Binding a helix and a strand edge on a Thermofilum DUF3194 protein

A surface that mixes acidic side chains, hydrocarbon and exposed backbone poses a problem for any binder, because covering the nonpolar parts also takes water away from the polar ones. The DUF3194 domain-containing protein from Thermofilum presents such a site, where a helix runs beside a strand. The binder here is a nanobody. All structures are computed, and effects on binding are judged from those models rather than measured.

Target sequence: MLADLTEKKAEAVLNEAERLVREIVELLESRLGVDSKLEIVAKVEVDLDWPYTLTVETEASSRSYPRRDLEETINKVVDEALERASQRLKAQGLEVLP

Starting nanobody: QVQLQESGGGLVQAGGSLRLSCTVSGRIDDDDASGWFRQAAGKGREFVAAMMWGVELSYHTDSVKGRFTISKDSAKNTMYLQMNSLKPEDTAVYYCAHKSGGVLGPNPSYFDNWGQGTQVTVSS

Computed backbone of the complex, before any changes:
């Protein structure tokens, strides 16, 4: 029972991590538009030892956007995606730390 | 189904480094994951690290944090495990494993295909 509960928590965190990385890319593509020179890298790493830690690294480059505007958009997207993931994890009974 | 071929094992002194490779033959879909497990003498298979092929998501056990890095070369269908700062307790047979879609997790039962293993021996 206890080992089964721990395994289900790991599954929940990993599924949310996958959703998080996909959402970041999708939101950035949607907000920055189609641009053949737009390159997006969103990487999520999960430490599977309690408390579970998600580390998010996001970078994008574009010839069409000033660097400041691009960074503002990235930060907003990442914050939105993280908040959504936090709420979904809380709804599953997991305690999420800031 | 896929076939897995490991390489890069060997004997190394404590504090040294090795890089393991796992070439995946066959079709790899975006939802697929591959990973590394290890088995020391007299013990069960222990999860080390895994990653997805279609997105940049990786996960690892705490005991290798900061020392081992999992990575991929999608053009070569090859997964790597860079092992730094090796310790005698890292001595084990290392197995690569692959999962065709589905639920992510560190349990060996999540993975469908396995390599034959490569021995890593860390001497003091």
């Amino acid at each position: 029972m206890l080992a089964d509960l721990t395994e289900k928590k790991a599954e929940a965190v990993l599924n949310e991590a996958e959703r998080l990385v996909r959402e970041i890319v999708e939101l950035l593509e949607s907000r920055l538009g189609v641009d053949s020179k737009l390159e997006i890298v969103a990487k999520v790493e999960v430490d599977l030892d309690w408390p579970y830690t998600l580390t998010v690294e996001t970078e994008a480059s574009s010839r069409s956007y000033p660097r400041r505007d691009l960074e503002e958009t990235i930060n907003k997207v990442v914050d939105e995606a993280l908040e959504r993931a936090s709420q979904r994890l809380k709804a599953q009974g997991l305690e999420v730390l800031p | 189904q896929v076939q897995l071929q490991e390489s890069g094992g060997g004997l190394v002194q404590a504090g040294g480094s090795l890089r393991l490779s796992c070439t995946v033959s066959g079709r790899i879909d975006d939802d697929d994951a591959s990973g590394w497990f290890r088995q020391a003498a007299g013990k069960g298979r222990e999860f080390v690290a895994a990653m997805m092929w279609g997105v940049e998501l990786s996960y690892h056990t705490d005991s290798v944090k900061g020392r081992f890095t999992i990575s991929k070369d999608s053009a070569k269908n090859t997964m790597y495990l860079q092992m730094n700062s090796l310790k005698p307790e890292d001595t084990a047979v290392y197995y690569c494993a692959h999962k065709s879609g589905g639920v992510l997790g560190p349990n060996p039962s999540y993975f469908d295909n396995w390599g034959q293993g490569t021995q890593v021996t860390v001497s003091s």

Numbering runs sequentially along each chain and follows no antibody scheme. In the starting model, the nanobody's CDR2 and adjoining framework lie along the target strand, while side chains from all three CDRs meet the helix. Each mutant is built on and compared with the parent sequence, meaning the best design up to that point.

S58T adds a methyl group to CDR2 Ser58, whose backbone hydrogen-bonds with the backbone of target Val44 and Val46. The prediction for S58T is probably no real difference in affinity. Threonine keeps the same bonds, as might be expected when the main chain makes the contact. Ser58 stays.

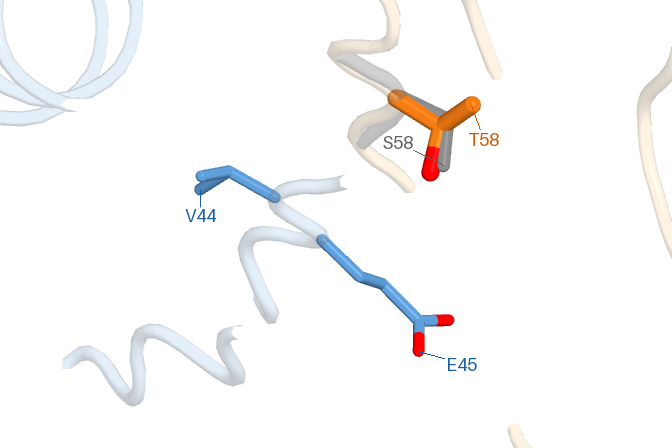
S58T beside target Val44 and Glu45, with the old side chain gray, the new one orange and target residues blue. In every panel, a dashed line is a polar contact in that particular model; a bond that most other predictions lack is treated as absent in the text.

D30E lengthens CDR1 Asp30, which only grazes target Arg22. With D30E in place, the binder is predicted to match the parent sequence. Glutamate reaches far enough to form a salt bridge with Arg22, but competition from water may cancel the benefit, and the change is not kept.

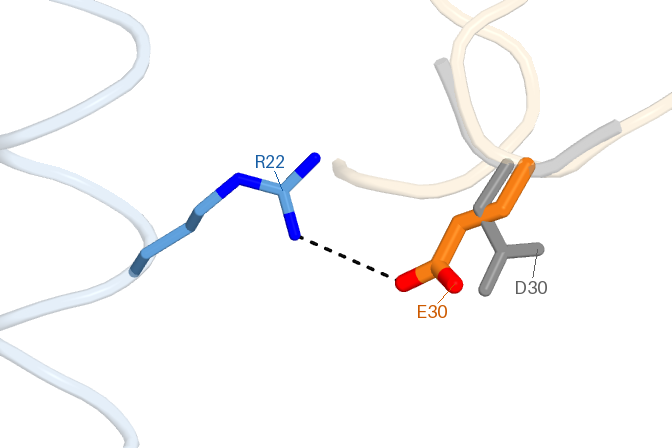
D30E beside target Arg22.

L57N puts an amide in place of CDR2 Leu57, which rests against Ala17 and Glu18 of the target helix and Val44 of its strand. For this mutant, predicted affinity falls steeply. No reliable binding arrangement emerges, plausibly because a shorter, polar side chain cannot replace leucine's nonpolar packing between helix and strand.

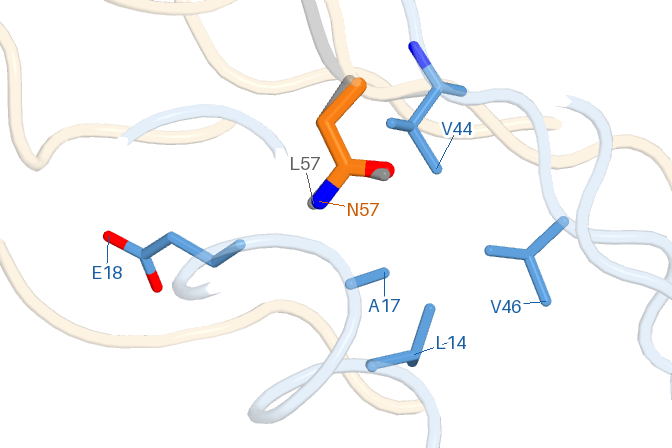
L57N laid onto the parent's pose, among target Leu14, Ala17, Glu18, Val44 and Val46.

D30N/L57N combines the same replacement of Leu57 with neutralization of Asp30, at the fringe of target Arg22. The computed verdict is probably a large loss in affinity. The complex is again too uncertain to describe. L57N is damaging enough alone to account for this, and D30N offers no evident rescue.

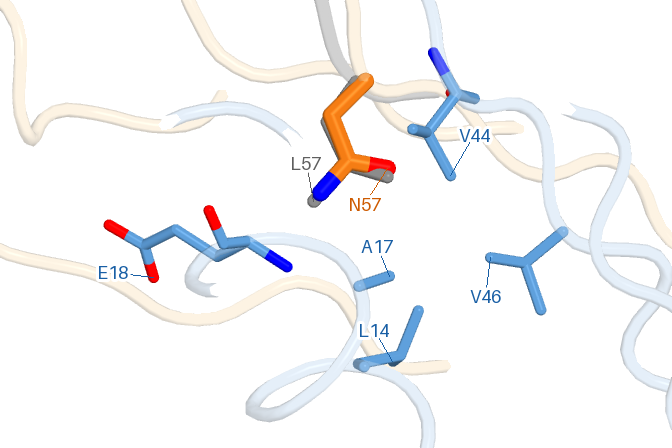
L57N from D30N/L57N, laid onto the parent's pose near target Leu14, Ala17, Glu18, Val44 and Val46.

L57Y/Y110K enlarges Leu57 and replaces CDR3 Tyr110, which lies against target Glu11 and hydrogen-bonds to it. With both in place, the modelled binder underperforms the parent sequence. Yet Tyr57 adds contact with target Leu14 and Val46 and bonds to the Leu14 backbone, while Lys110 forms a salt bridge with Glu11. These contacts do not explain the loss, and neither change can be singled out.

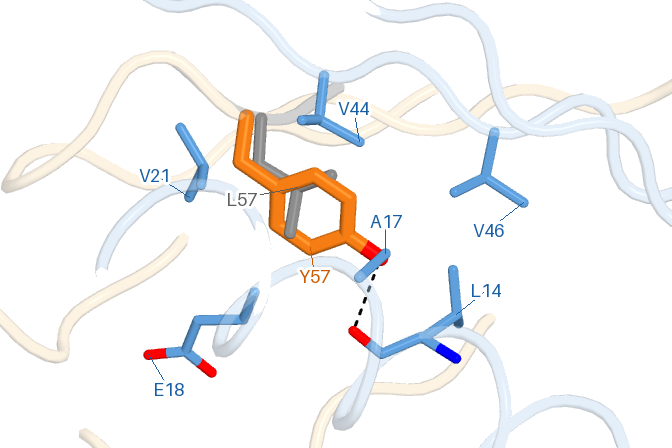
L57Y among target Leu14, Ala17, Glu18, Val21, Val44 and Val46.

L57I exchanges the leucine against target Ala17, Glu18 and Val44 for its isomer. Expected affinity drops far below that of the parent sequence, and the nanobody cannot be placed with confidence. Since size and nonpolar character are preserved, the likely difficulty is shape: isoleucine branches closer to the backbone.

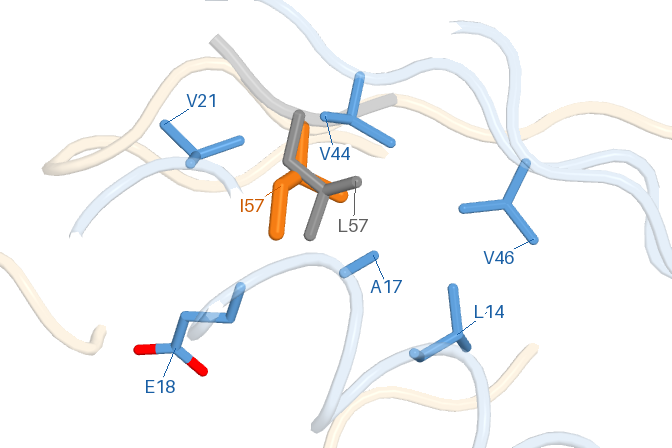
L57I among target Leu14, Ala17, Glu18, Val21, Val44 and Val46.

Y110L removes the ring and hydroxyl with which Tyr110 meets target Glu11. The prediction is a probable gain in affinity, and Y110L enters the parent sequence. Leu110 scarcely reaches Glu11 and the hydrogen bond is gone, so the contacts leave the gain unexplained. That bond appears to be dispensable.

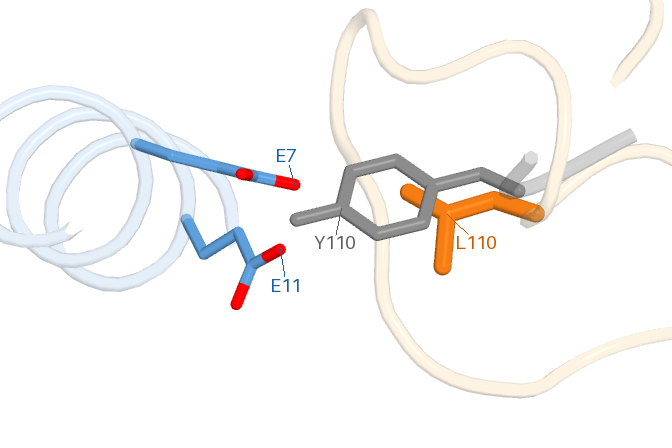
Y110L near target Glu7 and Glu11.

V55I/L104E alters CDR2 Val55, which sits against target Val21 and Arg22, and CDR3 Leu104, which covers target Leu14. With this pair in place, the binder is predicted to fall short of the parent sequence. Ile55 trades Arg22 for target Glu18, while Glu104 only brushes target Glu11 and Leu14. Replacing hydrocarbon with a carboxylate beside an acidic helix may be costly, although the two effects are not separated.

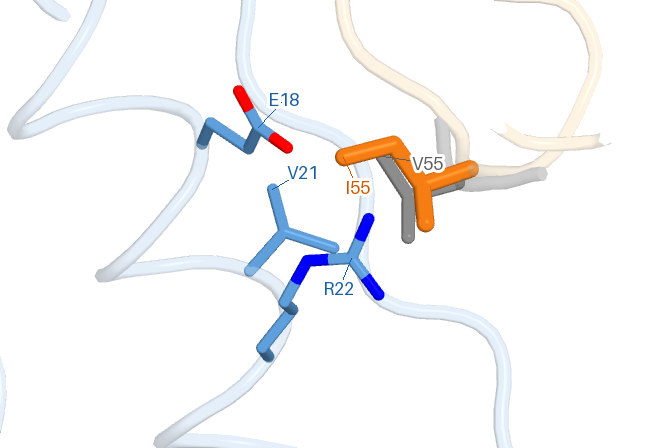
V55I beside target Glu18, Val21 and Arg22.

L57W puts the largest side chain where Leu57 spans the target's helix and strand. For this mutant, computed affinity falls sharply, and no dependable pose is found. The rigid indole is probably too bulky for the space that leucine occupies.

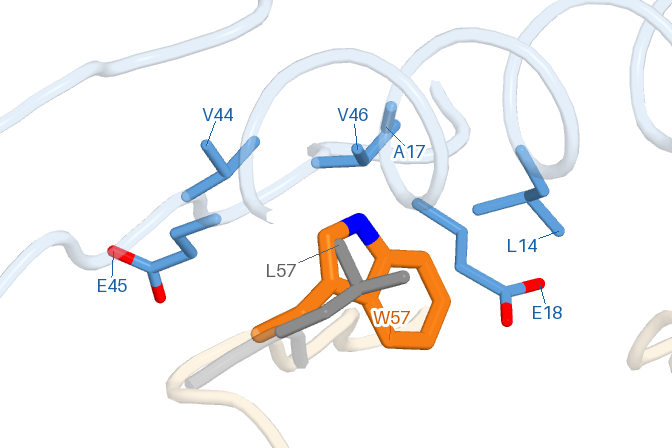
L57W laid onto the parent's pose, among target Leu14, Ala17, Glu18, Val44, Glu45 and Val46.

N107R gives a positive charge to CDR3 position 107, where asparagine touches and hydrogen-bonds to target Glu7. The models suggest no real difference in affinity. Arginine forms salt bridges with target Glu7 and Glu11, but the cost of ordering and dehydrating it may offset them. Asn107 stays.

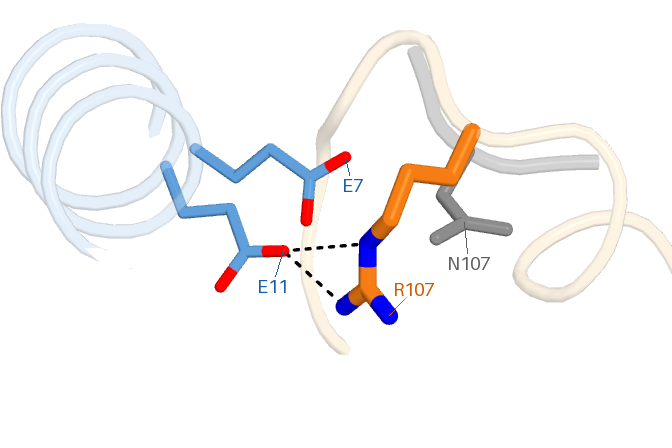
N107R beside target Glu7 and Glu11.

Y59E substitutes an acid for CDR2 Tyr59, which lies on target Leu14, Val46 and Leu48. With Y59E in place, the binder is predicted to do far worse than the parent sequence. Its position on the target becomes uncertain, presumably because a carboxylate is a poor partner for this wholly nonpolar cluster.

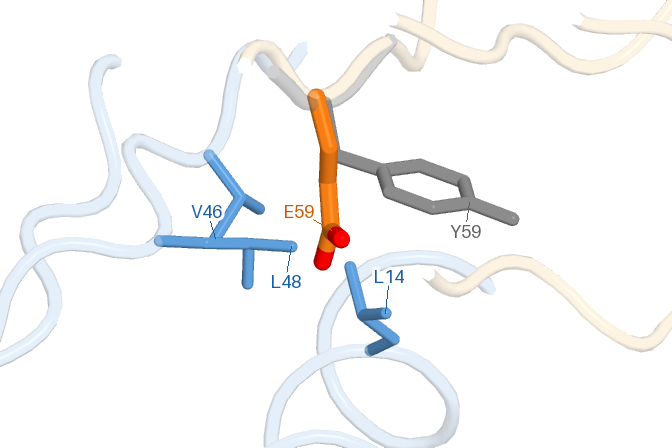
Y59E laid onto the parent's pose, against target Leu14, Val46 and Leu48.

Y59R/P106G replaces the same tyrosine along with CDR3 Pro106, which touches target Leu48. The computed outcome is probably a severe loss in affinity, with no trustworthy complex. Arginine may cover the nonpolar cluster poorly, and glycine may loosen the loop, but their shares of the loss are unknown.

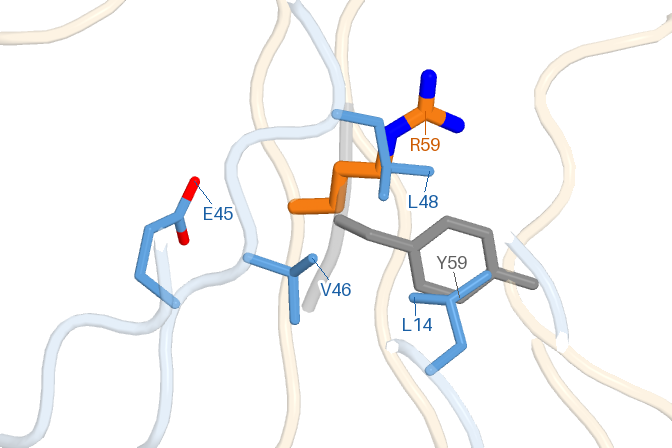
Y59R near target Leu14, Glu45, Val46 and Leu48.

G105S adds a small polar side chain at CDR3 Gly105, which makes only glancing contact with target Glu11 and Leu14. Predicted affinity stays level. Serine touches Glu11 and hydrogen-bonds to it, perhaps merely replacing a bond to water, and the change is not carried forward.

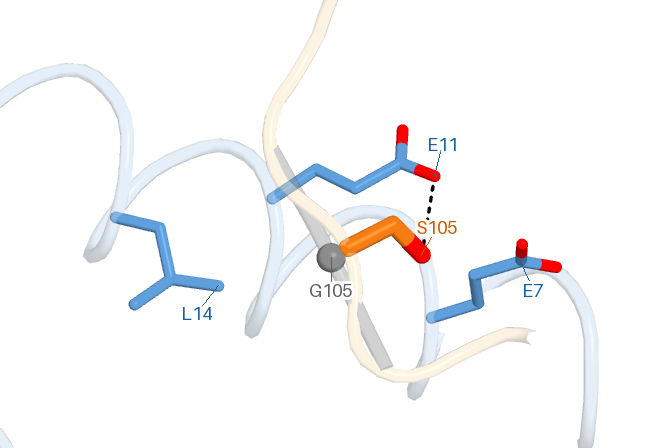
G105S near target Glu7, Glu11 and Leu14.

L57M/L104F exchanges two leucines, the first between helix and strand and the second on target Leu14, for other nonpolar residues. With both in place, the modelled binder trails the parent sequence. Met57 keeps target Ala17 and gains Leu14 but loses Glu18 and Val44, while Phe104 remains on Leu14. Either change could be responsible, and hydrophobicity alone seems insufficient.

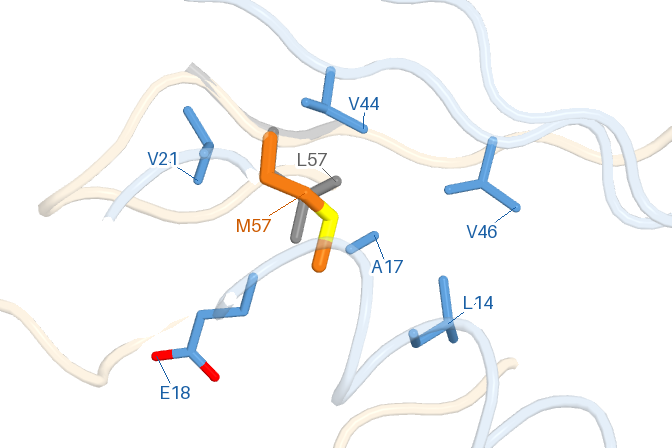
L57M among target Leu14, Ala17, Glu18, Val21, Val44 and Val46.

Y59L offers target Leu14, Val46 and Leu48 an aliphatic side chain in place of the Tyr59 ring. The prediction is probably a large loss in affinity, and the binding geometry is unresolved. Unwanted charge therefore cannot explain every loss at this position, which suggests that tyrosine's reach and broad face matter.

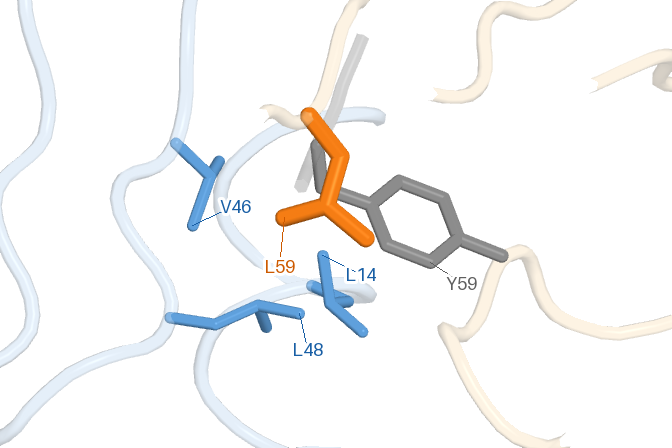
Y59L against target Leu14, Val46 and Leu48.

L104Y places a phenol ring where Leu104 meets target Leu14. With L104Y in place, the binder is expected to underperform the parent sequence. Tyrosine keeps Leu14 and also reaches target Glu18. It may crowd that acid without bonding to it, though the contacts give no clear cause.

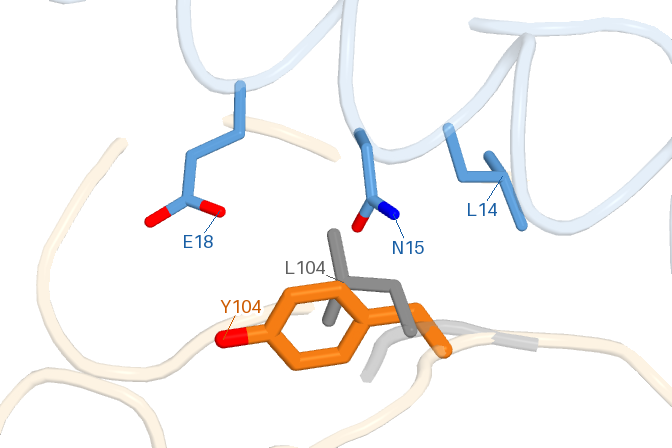
L104Y beside target Leu14, Asn15 and Glu18.

E56G removes the side chain of CDR2 Glu56, which leans on target Lys43 while its backbone pairs with target Val44. For this mutant, predicted affinity rises, and E56G joins the parent sequence. The Lys43 contact disappears but the backbone pairing survives. Glycine may let the loop settle more easily, or shedding a negative charge may help near an acidic target.

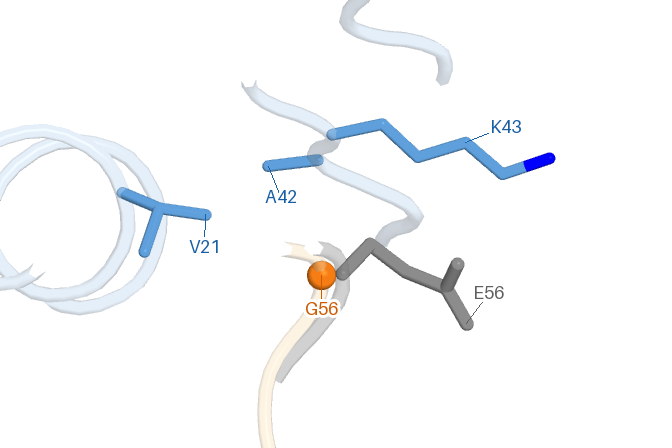
E56G near target Val21, Ala42 and Lys43.

M52R/G105Y changes CDR2 Met52, which rests on target Glu18, and Gly105, at the margin of target Glu11 and Leu14. The models indicate a probable gain in affinity, and both changes are kept. Arg52 forms a salt bridge with Glu18. Tyr105 lies against target Glu7, Ala10 and Leu48, and its backbone bonds to Glu11. Elsewhere, binder Thr61 and Asp62 gain hydrogen bonds to target Asp49, while binder Asn107 leaves Glu7. Charge pairing and wider packing may both contribute, but neither is isolated.

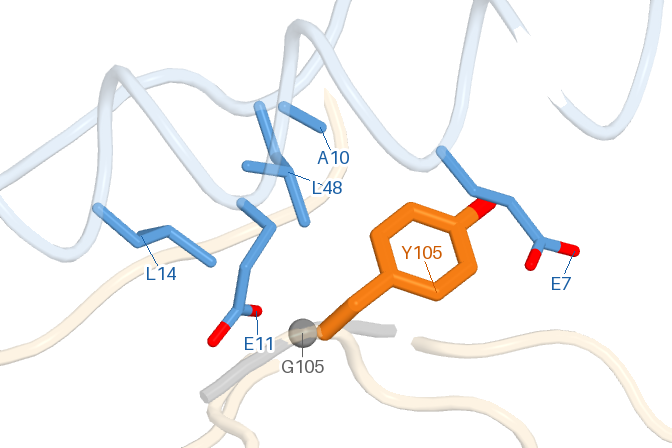
G105Y among target Glu7, Ala10, Glu11, Leu14 and Leu48.

Y105F removes only the hydroxyl from Tyr105, the residue now spanning target Glu7, Ala10 and Leu48. With Y105F in place, the binder is predicted to fall far behind the parent sequence. Phenylalanine retains Glu7 and Ala10 but loses Leu48 and the backbone bond to target Glu11. The hydroxyl has no identified bonding partner, so it may act by helping to seat the ring and its loop.

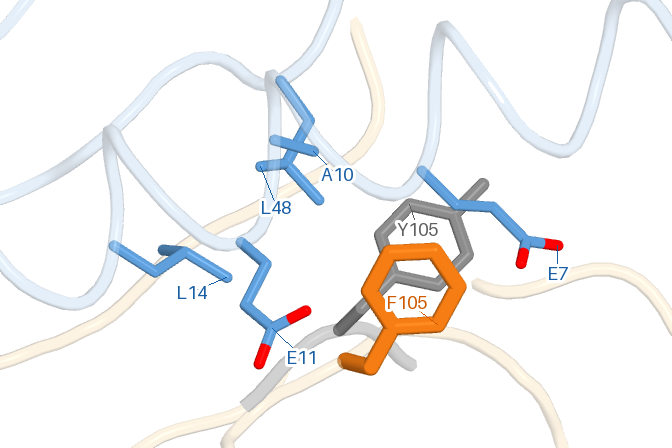
Y105F among target Glu7, Ala10, Glu11, Leu14 and Leu48.

The best design overall carries M52R/E56G/G105Y/Y110L. Its interface is modelled with confidence, and its predicted binding is far better than that of the starting nanobody.

Final nanobody: QVQLQESGGGLVQAGGSLRLSCTVSGRIDDDDASGWFRQAAGKGREFVAAMRWGVGLSYHTDSVKGRFTISKDSAKNTMYLQMNSLKPEDTAVYYCAHKSGGVLYPNPSLFDNWGQGTQVTVSS

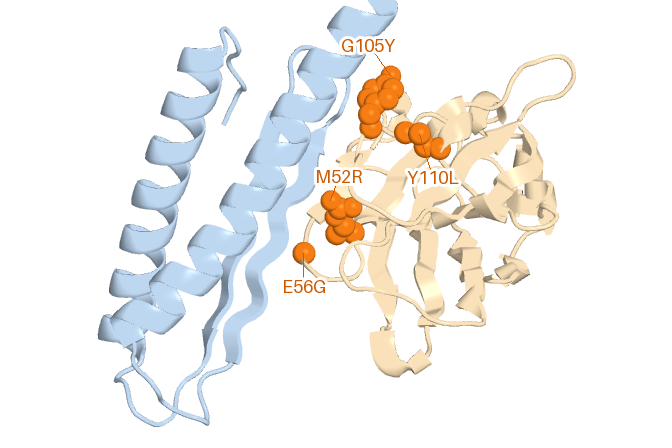
The whole final complex, with the target pale blue, the binder pale orange and side chains that differ from the start as orange spheres.

The predictions favor a binder that pairs its backbone at positions 56, 58 and 60 with target Val44, Val46 and Leu48, and covers the adjacent nonpolar surface with closely fitting side chains. On the binder, that means leucine at 57, tyrosine at 59 and preferably leucine at 104. They also favor glycine at 56, leucine at 110, and the combination of Arg52 facing target Glu18 with Tyr105, hydroxyl included, reaching from helix to target Leu48.

The models argue against polar, beta-branched or oversized replacements at binder position 57, charged or smaller ones at 59, tyrosine at 104 and phenylalanine at 105. Extra salt bridges from positions 30 and 107 bring no evident benefit, so predicted affinity at this site seems to depend more on fit than on adding polar contacts around the rim.